Student: The target is a thioredoxin family protein from Betaproteobacteria, with this sequence: MTINKIAQGLHRLLLASLLVLGLAQAALAEPARAYTDAAFKAAMAEGKAVLVEVHADWCPACKKQAPLLDALSQEAPYTTIVRFRVDFDQPGTALKTLKVNSQASLLLFKGNKEIARSAFDLDPRSIRTMLAKAG

The starting nanobody, numbered sequentially along its chain, is: EVQLVESGGGLVQPGGSLRLSCVGSGRIESLESVGWYRQAPGQEPEFLARIMSDGETYYADSVKGRFTISRDLAKSTVYLQMDYLKPEDTAVYYCNARYFNSPDGAWGQGTQVTVSS

Predicted structure:
């Protein structure tokens, strides 16, 4: 086997490796959308799992919780969960509709019903366990 | 549970000013934050302003430039200075405290502000 044939083989292996690495890019979950009753009801009617996050900009627990949710949402089982964010200080009807009285609350829905909720959960293992109930 | 008492409400003409006080029963720097809300008849409470334990402040867009939140730690008091008042500012004004790492909070009883010619 000539040196040129070995170099061609290595070139094809490098190109194939680059192609595989490019194809292995993980899909990113969408960020949480602003909550509206209409969008929430539409997602529920489509049979999707839905996470509602109650957030306030001044809230230290919310600031810690948000990046945990973003990171967990990138895990493959959870990338299809539709995420909504409620502004605790300008919630419209959301807090009454959802019966929530605290920032840093998480509510999980599937099958047209609420299947879990928590307040001030900042433990990624606990949040993962809750999200797993949707799937 | 912290007790909060609002005062300083009253009747004022459009363009006037009022300063509301919220006196806490304990040290307000031990609270995560103290904020002001208002509620007009038949409406949901509206967030106005909040001061954090470290002194950082937050304002609703509807009141920026007209309302100022401040505090006096020695008096265990949070203030809302309201300038250039309009008839639409007519409401009951409430202060609210939030505790560290807790869903719990406390509300005061409210003080009426009426802006009328």
């Amino acid at each position: 086997m000539t040196i040129n044939k070995i170099a061609q083989g290595l070139h094809r292996l490098l190109l194939a490796s680059l192609l595989v690495l490019g194809l292995a890019q993980a899909a990113l979950a969408e960020p949480a959308r602003a909550y509206t009753d209409a969008a929430f009801k539409a997602a529920m009617a489509e049979g999707k799992a839905v996470l509602v996050e109650v957030h306030a900009d001044w809230c230290p627990a919310c600031k810690k919780q948000a990046p945990l949710l973003d990171a967990l949402s990138q895990e493959a089982p959870y990338t299809t969960i539709v995420r909504f964010r409620v502004d605790f200080d300008q919630p419209g009807t959301a807090l009454k509709t959802l019966k929530v009285n605290s920032q840093a609350s998480l509510l999980l829905f599937k099958g047209n019903k609420e299947i879990a909720r928590s307040a001030f959960d900042l433990d990624p293992r606990s949040i993962r366990t809750m999200l797993a109930k949707a799937g | 549970e912290v007790q909060l008492v609002e005062s300083g409400g009253g009747l004022v003409q459009p363009g006037g000013s009022l300063r509301l006080s919220c006196v806490g029963s304990g040290r307000i720097e031990s609270l995560e934050s103290v904020g002001w809300y208002r509620q007009a008849p038949g409406q949901e409470p509206e967030f106005l302003a909040r001061i954090m334990s470290d002194g950082e402040t937050y304002y609703a867009d509807s009141v920026k430039g007209r309302f100022t939140i401040s505090r006096d730690l020695a008096k265990s008091t949070v203030y809302l200075q309201m300038d250039y008042l309009k008839p639409e500012d007519t409401a009951v004004y409430y202060c609210n405290a939030r505790y560290f790492n807790s869903p719990d909070g406390a509300w005061g009883q409210g003080t009426q502000v009426t802006v009328s010619s």

Tutor: Every structure and every effect on binding discussed here is inferred by computation, and none is an experimental observation.

Student: What do S30R, V34I and M52I do together? In the binder, Ser30 and Val34 of CDR1 make no lasting contact, while Met52 of CDR2 lies against the target's Trp58 and Pro60.

Tutor: They are expected to enhance affinity greatly, and this mutant becomes the template. Arg30 and Ile34 stay clear of the target, and Ile52 keeps only Trp58. Elsewhere, the binder's Glu32 gains contact with Trp58 and a hydrogen bond to the target's Gln103, and its Arg50 forms a salt bridge with the target's Asp89. The binder loses Tyr37's hydrogen bond to Asp89 and Arg98's contact with Trp58. Branched isoleucines may settle the loops into a better fit, but no single mutation can take the credit.

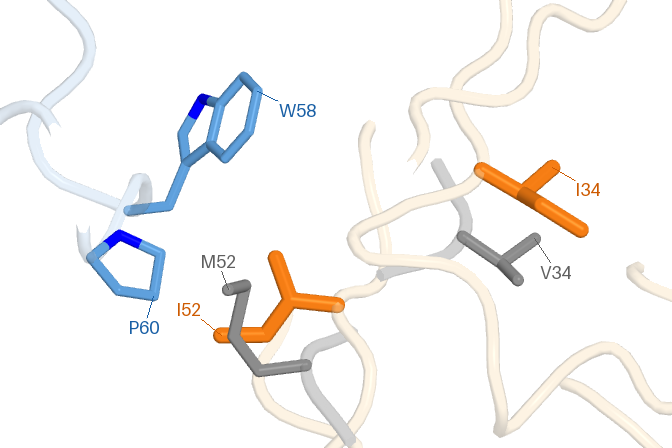
M52I and V34I with the target's Trp58 and Pro60, showing old side chains in gray, new ones in orange and target residues in blue. In every panel, a dashed line is a polar contact in that particular model; the text goes by what most predictions agree on, which may be fewer bonds.

Student: What about E32Y? The binder's Glu32 now rests on the target's Trp58 and Pro60 and hydrogen-bonds to Gln103.

Tutor: That is expected to reduce affinity, so the template stays. Tyr32 touches both rings and bonds to the backbone of Trp58, and the binder's Tyr37 and Arg98 recover their earlier contacts. However, position 32 no longer bonds to Gln103, which suggests that the carboxylate's interaction is worth more than these gains.

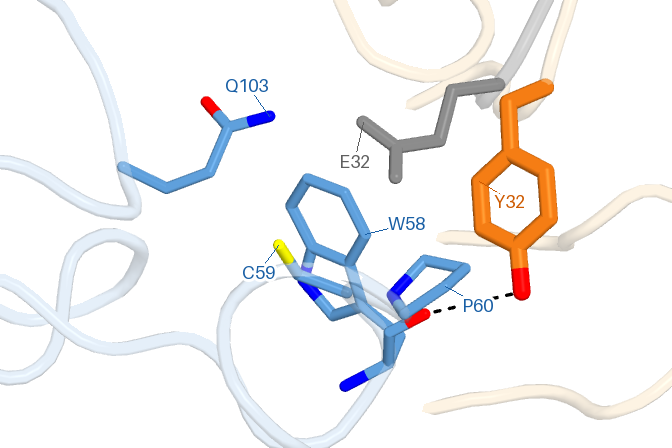
E32Y beside the target's Trp58, Cys59, Pro60 and Gln103.

Student: In CDR3, the binder's Ser102 only grazes the target's Ser102 and Phe120. How does S102F fare?

Tutor: Affinity is expected to stay about the same, and the mutation is not kept. The new ring merely brushes the same two residues, so it probably buries little surface. The binder's Phe100 gains contact with the target's Pro60, while its Pro103 loses the target's Ala119.

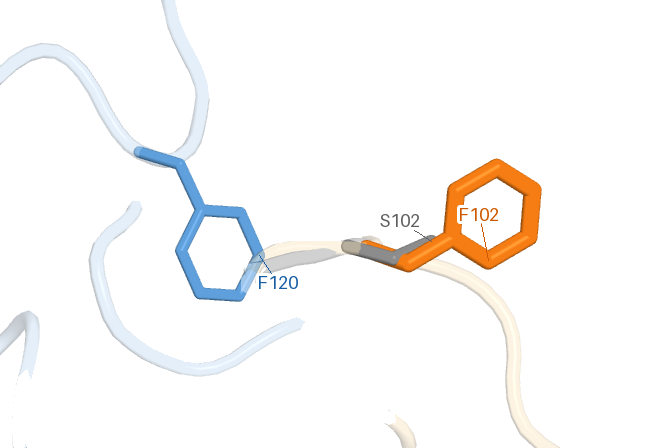
S102F near the target's Phe120.

Student: And S53Y? The binder's Ser53, in CDR2, has no stable contact with the target.

Tutor: This mutation is expected to enhance affinity, and it joins the template. Tyr53 lies against the target's Pro60. Aromatic rings pair well with proline, and the larger side chain plausibly covers surface that serine cannot reach.

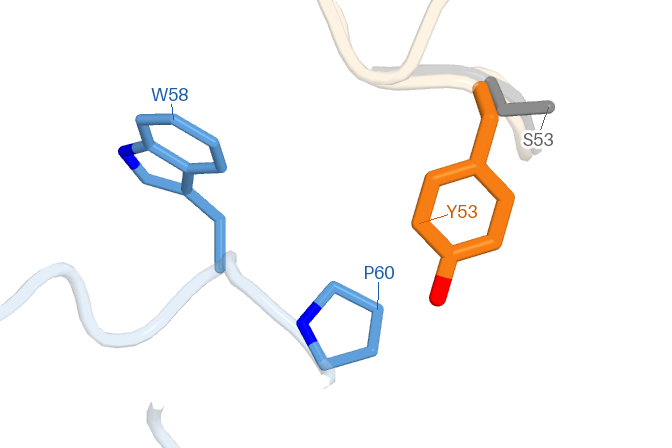
S53Y with the target's Trp58 and Pro60.

Student: Neither Glu56 in the binder's CDR2 nor Gly105 in its CDR3 makes steady contact. What happens with E56G and G105N?

Tutor: The pair is expected to enhance affinity, so both are carried forward. Gly56 stays out of contact, Asn105 just brushes the target's Asn101, and the binder's Arg98 loses a hydrogen bond to the target's Ser102. These contacts do not explain the gain, and the two mutations cannot be separated.

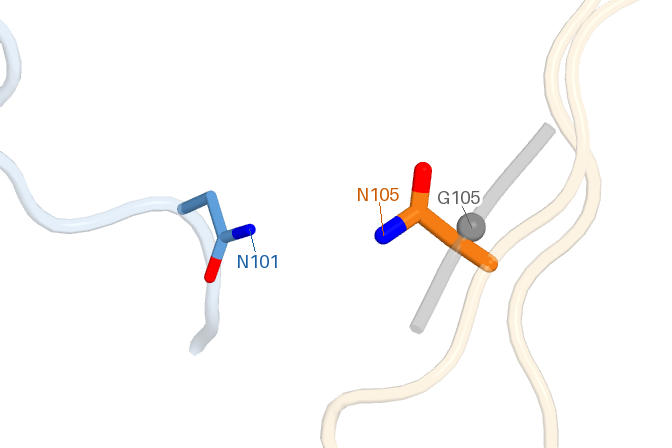
G105N near the target's Asn101.

Student: The binder's Tyr58, in CDR2, sits against the target's Trp58. What does Y58N do?

Tutor: It is expected to reduce affinity and is set aside. Asn58 makes a hydrogen bond to the target's Asp89 but gives up the tryptophan. A small amide, which water can satisfy just as readily, seems a poor trade for contact between two aromatic rings.

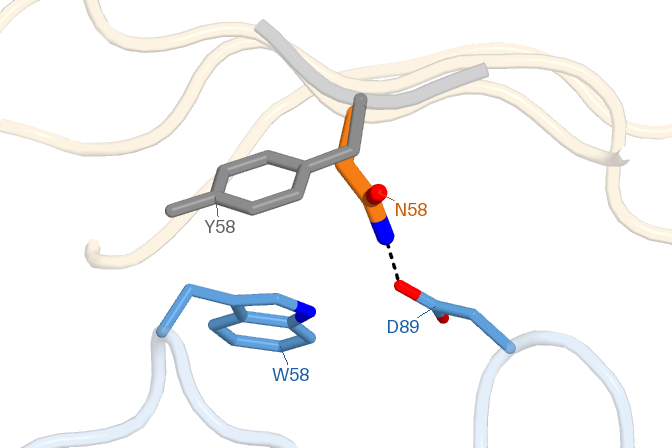
Y58N with the target's Trp58 and Asp89.

Student: What if the binder's Tyr53, which covers the target's Pro60, is changed by Y53R?

Tutor: Little change in affinity is expected, and the template keeps tyrosine. Arg53 finds no steady partner, and the binder's Glu32 also slips off Pro60. This qualifies the earlier explanation: a ring on the proline is not essential, and the contacts do not show why arginine does as well.

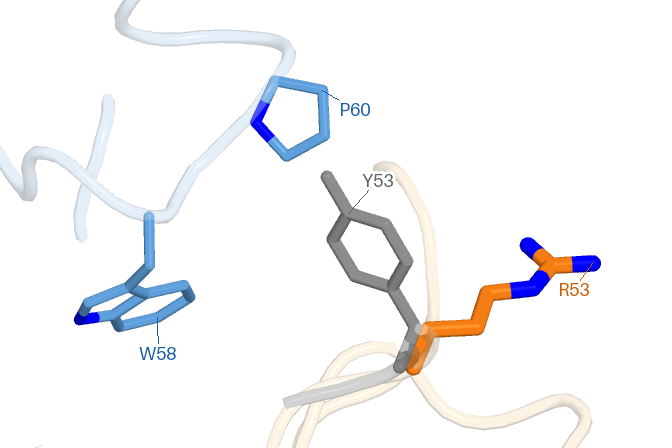
Y53R beside the target's Trp58 and Pro60.

Student: How about I52A with S102G? The binder's Ile52 leans on the target's Trp58, and its Ser102 grazes the target's Ser102 and Phe120.

Tutor: Together they are expected to reduce affinity, so neither is kept. Ala52 hardly reaches Trp58, although the binder's Ser33 now touches it. Gly102 has the same faint contacts as before, and the binder's Pro103 loses the target's Ala119. Thinner cover over the tryptophan could be responsible, as could a more flexible CDR3.

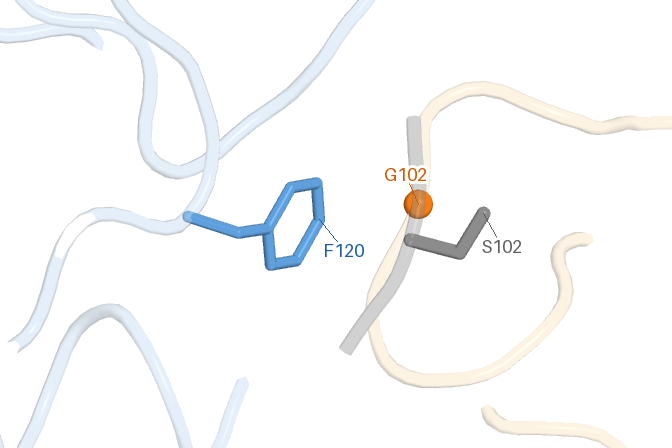
S102G near the target's Phe120.

Student: The binder's Tyr59, in CDR2, has no lasting contact with the target. Does Y59F matter?

Tutor: Affinity is expected to be essentially unchanged, and the template stands. Phe59 makes no steady contact either, so the hydroxyl appears to contribute little.

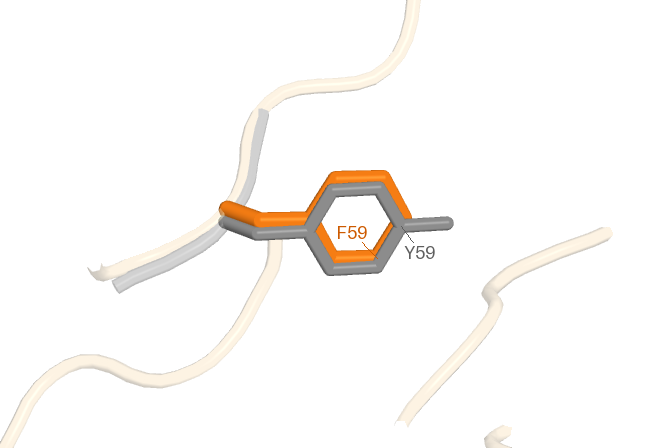
Y59F, with no target residue close enough to be drawn.

Student: Suppose E32R, Y59Q and P103D come together. The binder's Glu32 touches the target's Trp58, Pro60 and Gln103, its Tyr59 is out of contact, and its Pro103, in CDR3, rests on the target's Ala119 and Phe120.

Tutor: This mutant is expected to reduce affinity sharply and is dropped. No reliable binding arrangement emerges, so its contacts cannot be read. Reversing the charge at 32 and putting a carboxylate against a nonpolar patch are both plausible causes, but none of the three mutations is isolated.

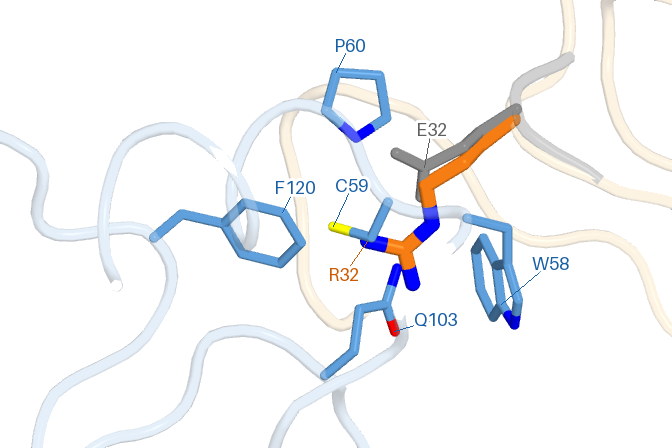
E32R, overlaid on the template's pose, with the target's Trp58, Cys59, Pro60, Gln103 and Phe120.

Student: What about E32F alone, replacing the binder glutamate that lies on the target's Trp58 and Pro60 and bonds to Gln103?

Tutor: A large reduction in affinity is expected, so glutamate stays. Phe32 touches both rings but cannot hydrogen-bond through its side chain. The binder's Ile52 also loses Trp58, Tyr53 loses Pro60, and Arg98 loses its own bond to Gln103. The ring may displace its neighbours while leaving that amide unpaired. Tyrosine, tried on an earlier template, perhaps cost less because it still made a hydrogen bond.

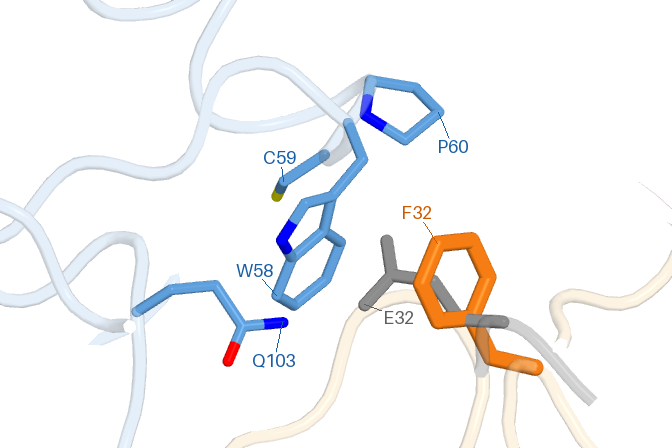
E32F among the target's Trp58, Cys59, Pro60 and Gln103.

Student: Consider I52L, R98Q and N101F. The binder's Ile52 contacts the target's Trp58. In CDR3, its Arg98 lies on the target's Phe88 and hydrogen-bonds to Gln103 and the backbone of Asn101, while the binder's own Asn101 skims the target's Ala61 and Phe120.

Tutor: These are expected to reduce affinity substantially, and the template is unchanged. Leu52 retains Trp58, and Phe101 settles against the target's Pro60, Ala61 and Leu122. But Gln98 only brushes Trp58, Phe88 and Gln103, and the binder's Tyr53 and Pro103 lose Pro60 and Ala119, respectively. The added nonpolar contact may not repay the loss of arginine's hydrogen bonds, though any of the three could contribute.

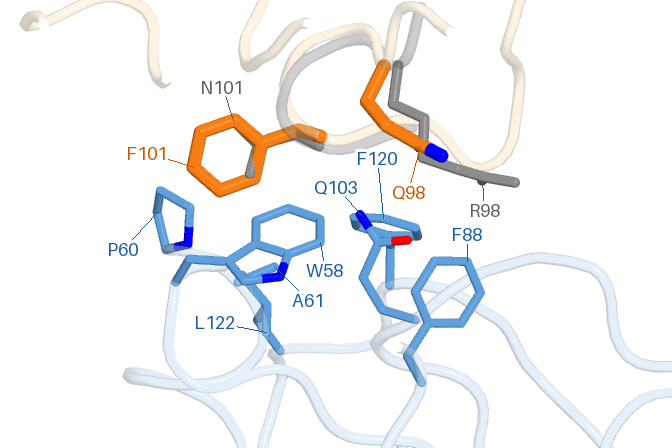
R98Q and N101F with the target's Trp58, Pro60, Ala61, Phe88, Gln103, Phe120 and Leu122.

Student: And N101G with S102E? The binder's Asn101 lightly touches the target's Ala61 and Phe120, and its Ser102 lightly touches the target's Ser102 and Phe120.

Tutor: The pair is expected to reduce affinity severely and is not adopted. The complex cannot be modelled with confidence. Glycine might loosen CDR3, or glutamate might put an unpaired charge beside Phe120, but the modest original contacts do not reveal the cause.

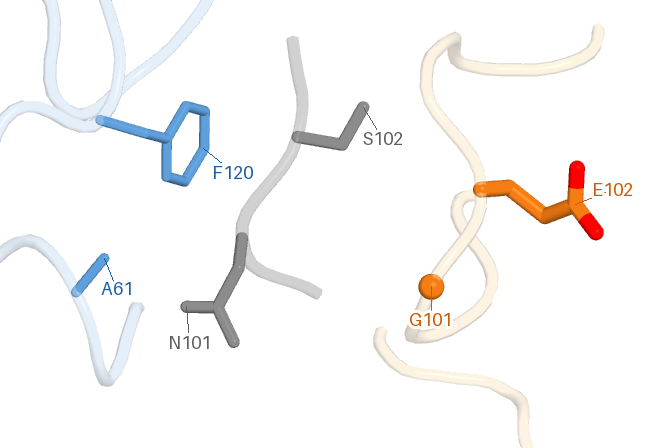
N101G and S102E, overlaid on the template's pose, near the target's Ala61 and Phe120.

Student: What comes of Y58R, R98K and S102K? The binder's Tyr58 meets the target's Trp58, its Arg98 engages the target's Phe88, Asn101 and Gln103, and its Ser102 grazes the target's Ser102 and Phe120.

Tutor: Affinity is expected to fall steeply, so none is retained. Arg58 still lies on Trp58, and Lys102 skims Phe120. Lys98 keeps Phe88 but makes neither hydrogen bond. The binder's Tyr59 gains a backbone hydrogen bond to the target's Gln90, while its framework Glu44 loses a salt bridge with the target's Lys96. Charge alone may be insufficient at 98, since lysine lacks arginine's broad array of donors, but the other mutations cloud that inference.

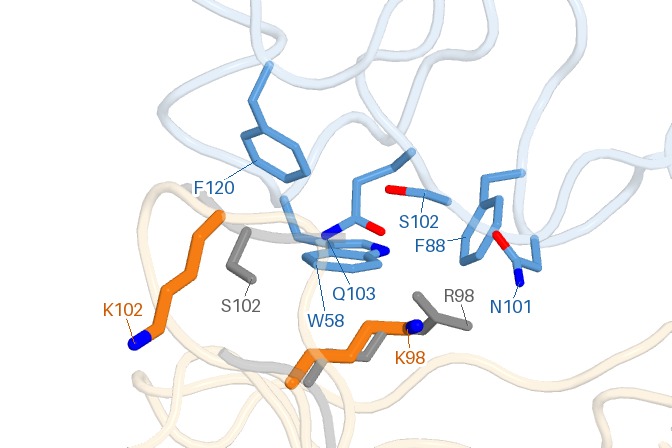
R98K and S102K with the target's Trp58, Phe88, Asn101, Ser102, Gln103 and Phe120.

Student: How do R50L, I52T and Y59D fare in the binder's CDR2? Arg50 and Ile52 both contact the target's Trp58, Arg50 also pairs with Asp89, and Tyr59 has no steady partner.

Tutor: They are expected to reduce affinity greatly, and the template holds. No dependable pose is found. Leucine cannot form the salt bridge, and threonine offers the tryptophan less nonpolar surface. Either could matter, as could the new charge at 59.

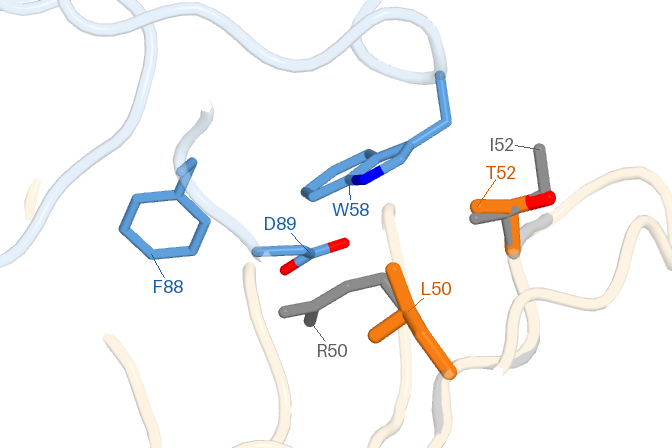
R50L and I52T, overlaid on the template's pose, with the target's Trp58, Phe88 and Asp89.

Student: Which design comes out best overall?

Tutor: The template carrying S30R, V34I, M52I, S53Y, E56G and G105N. It is expected to have much higher affinity than the starting nanobody, and its interface is confidently predicted. Its sequence is: EVQLVESGGGLVQPGGSLRLSCVGSGRIERLESIGWYRQAPGQEPEFLARIIYDGGTYYADSVKGRFTISRDLAKSTVYLQMDYLKPEDTAVYYCNARYFNSPDNAWGQGTQVTVSS

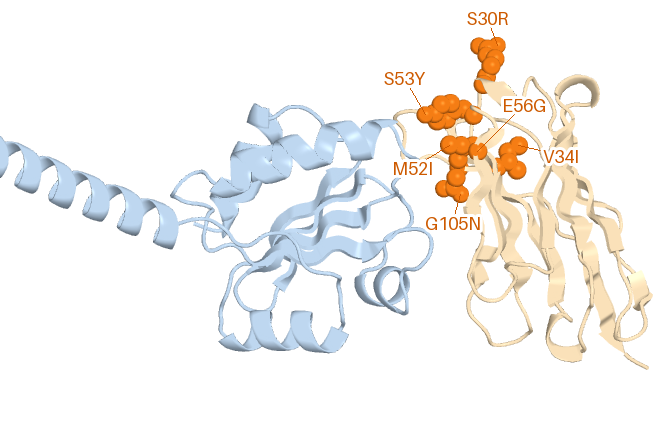
The whole final complex, with the target in pale blue, the binder in pale orange and side chains that differ from the start as orange spheres.

Student: What does this target want from a binder?

Tutor: The predictions favor covering its Trp58 and Pro60 while pairing the polar groups nearby. The binder's Glu32, Arg50, Ile52 and Tyr58 surround the tryptophan, and Glu32, Tyr53 and Phe100 meet the proline. Glu32 and Arg98 both bond to the target's Gln103, Arg98 also engages the target's Phe88 and Asn101 backbone, and Arg50 pairs with Asp89. Further out, the binder's Pro103 covers the target's Ala119 and Phe120, while framework Glu44 and Phe47 meet the target's Lys96 and Asp89.

The clearest preferences in the binder are glutamate over an aromatic ring at 32, tyrosine over asparagine at 58, and a large side chain over serine at 53. Arginine at 50 and 98, isoleucine at 52 and proline at 103 look worth keeping, though that evidence comes from combined mutations. Phenylalanine is tolerated at 59 and 102. The predictions argue against trading away the bonds to the target's Gln103 for bulk or thinning the cover on its Trp58 and, more tentatively, against glycines or new charges in the binder's CDR3 near the target's Phe120.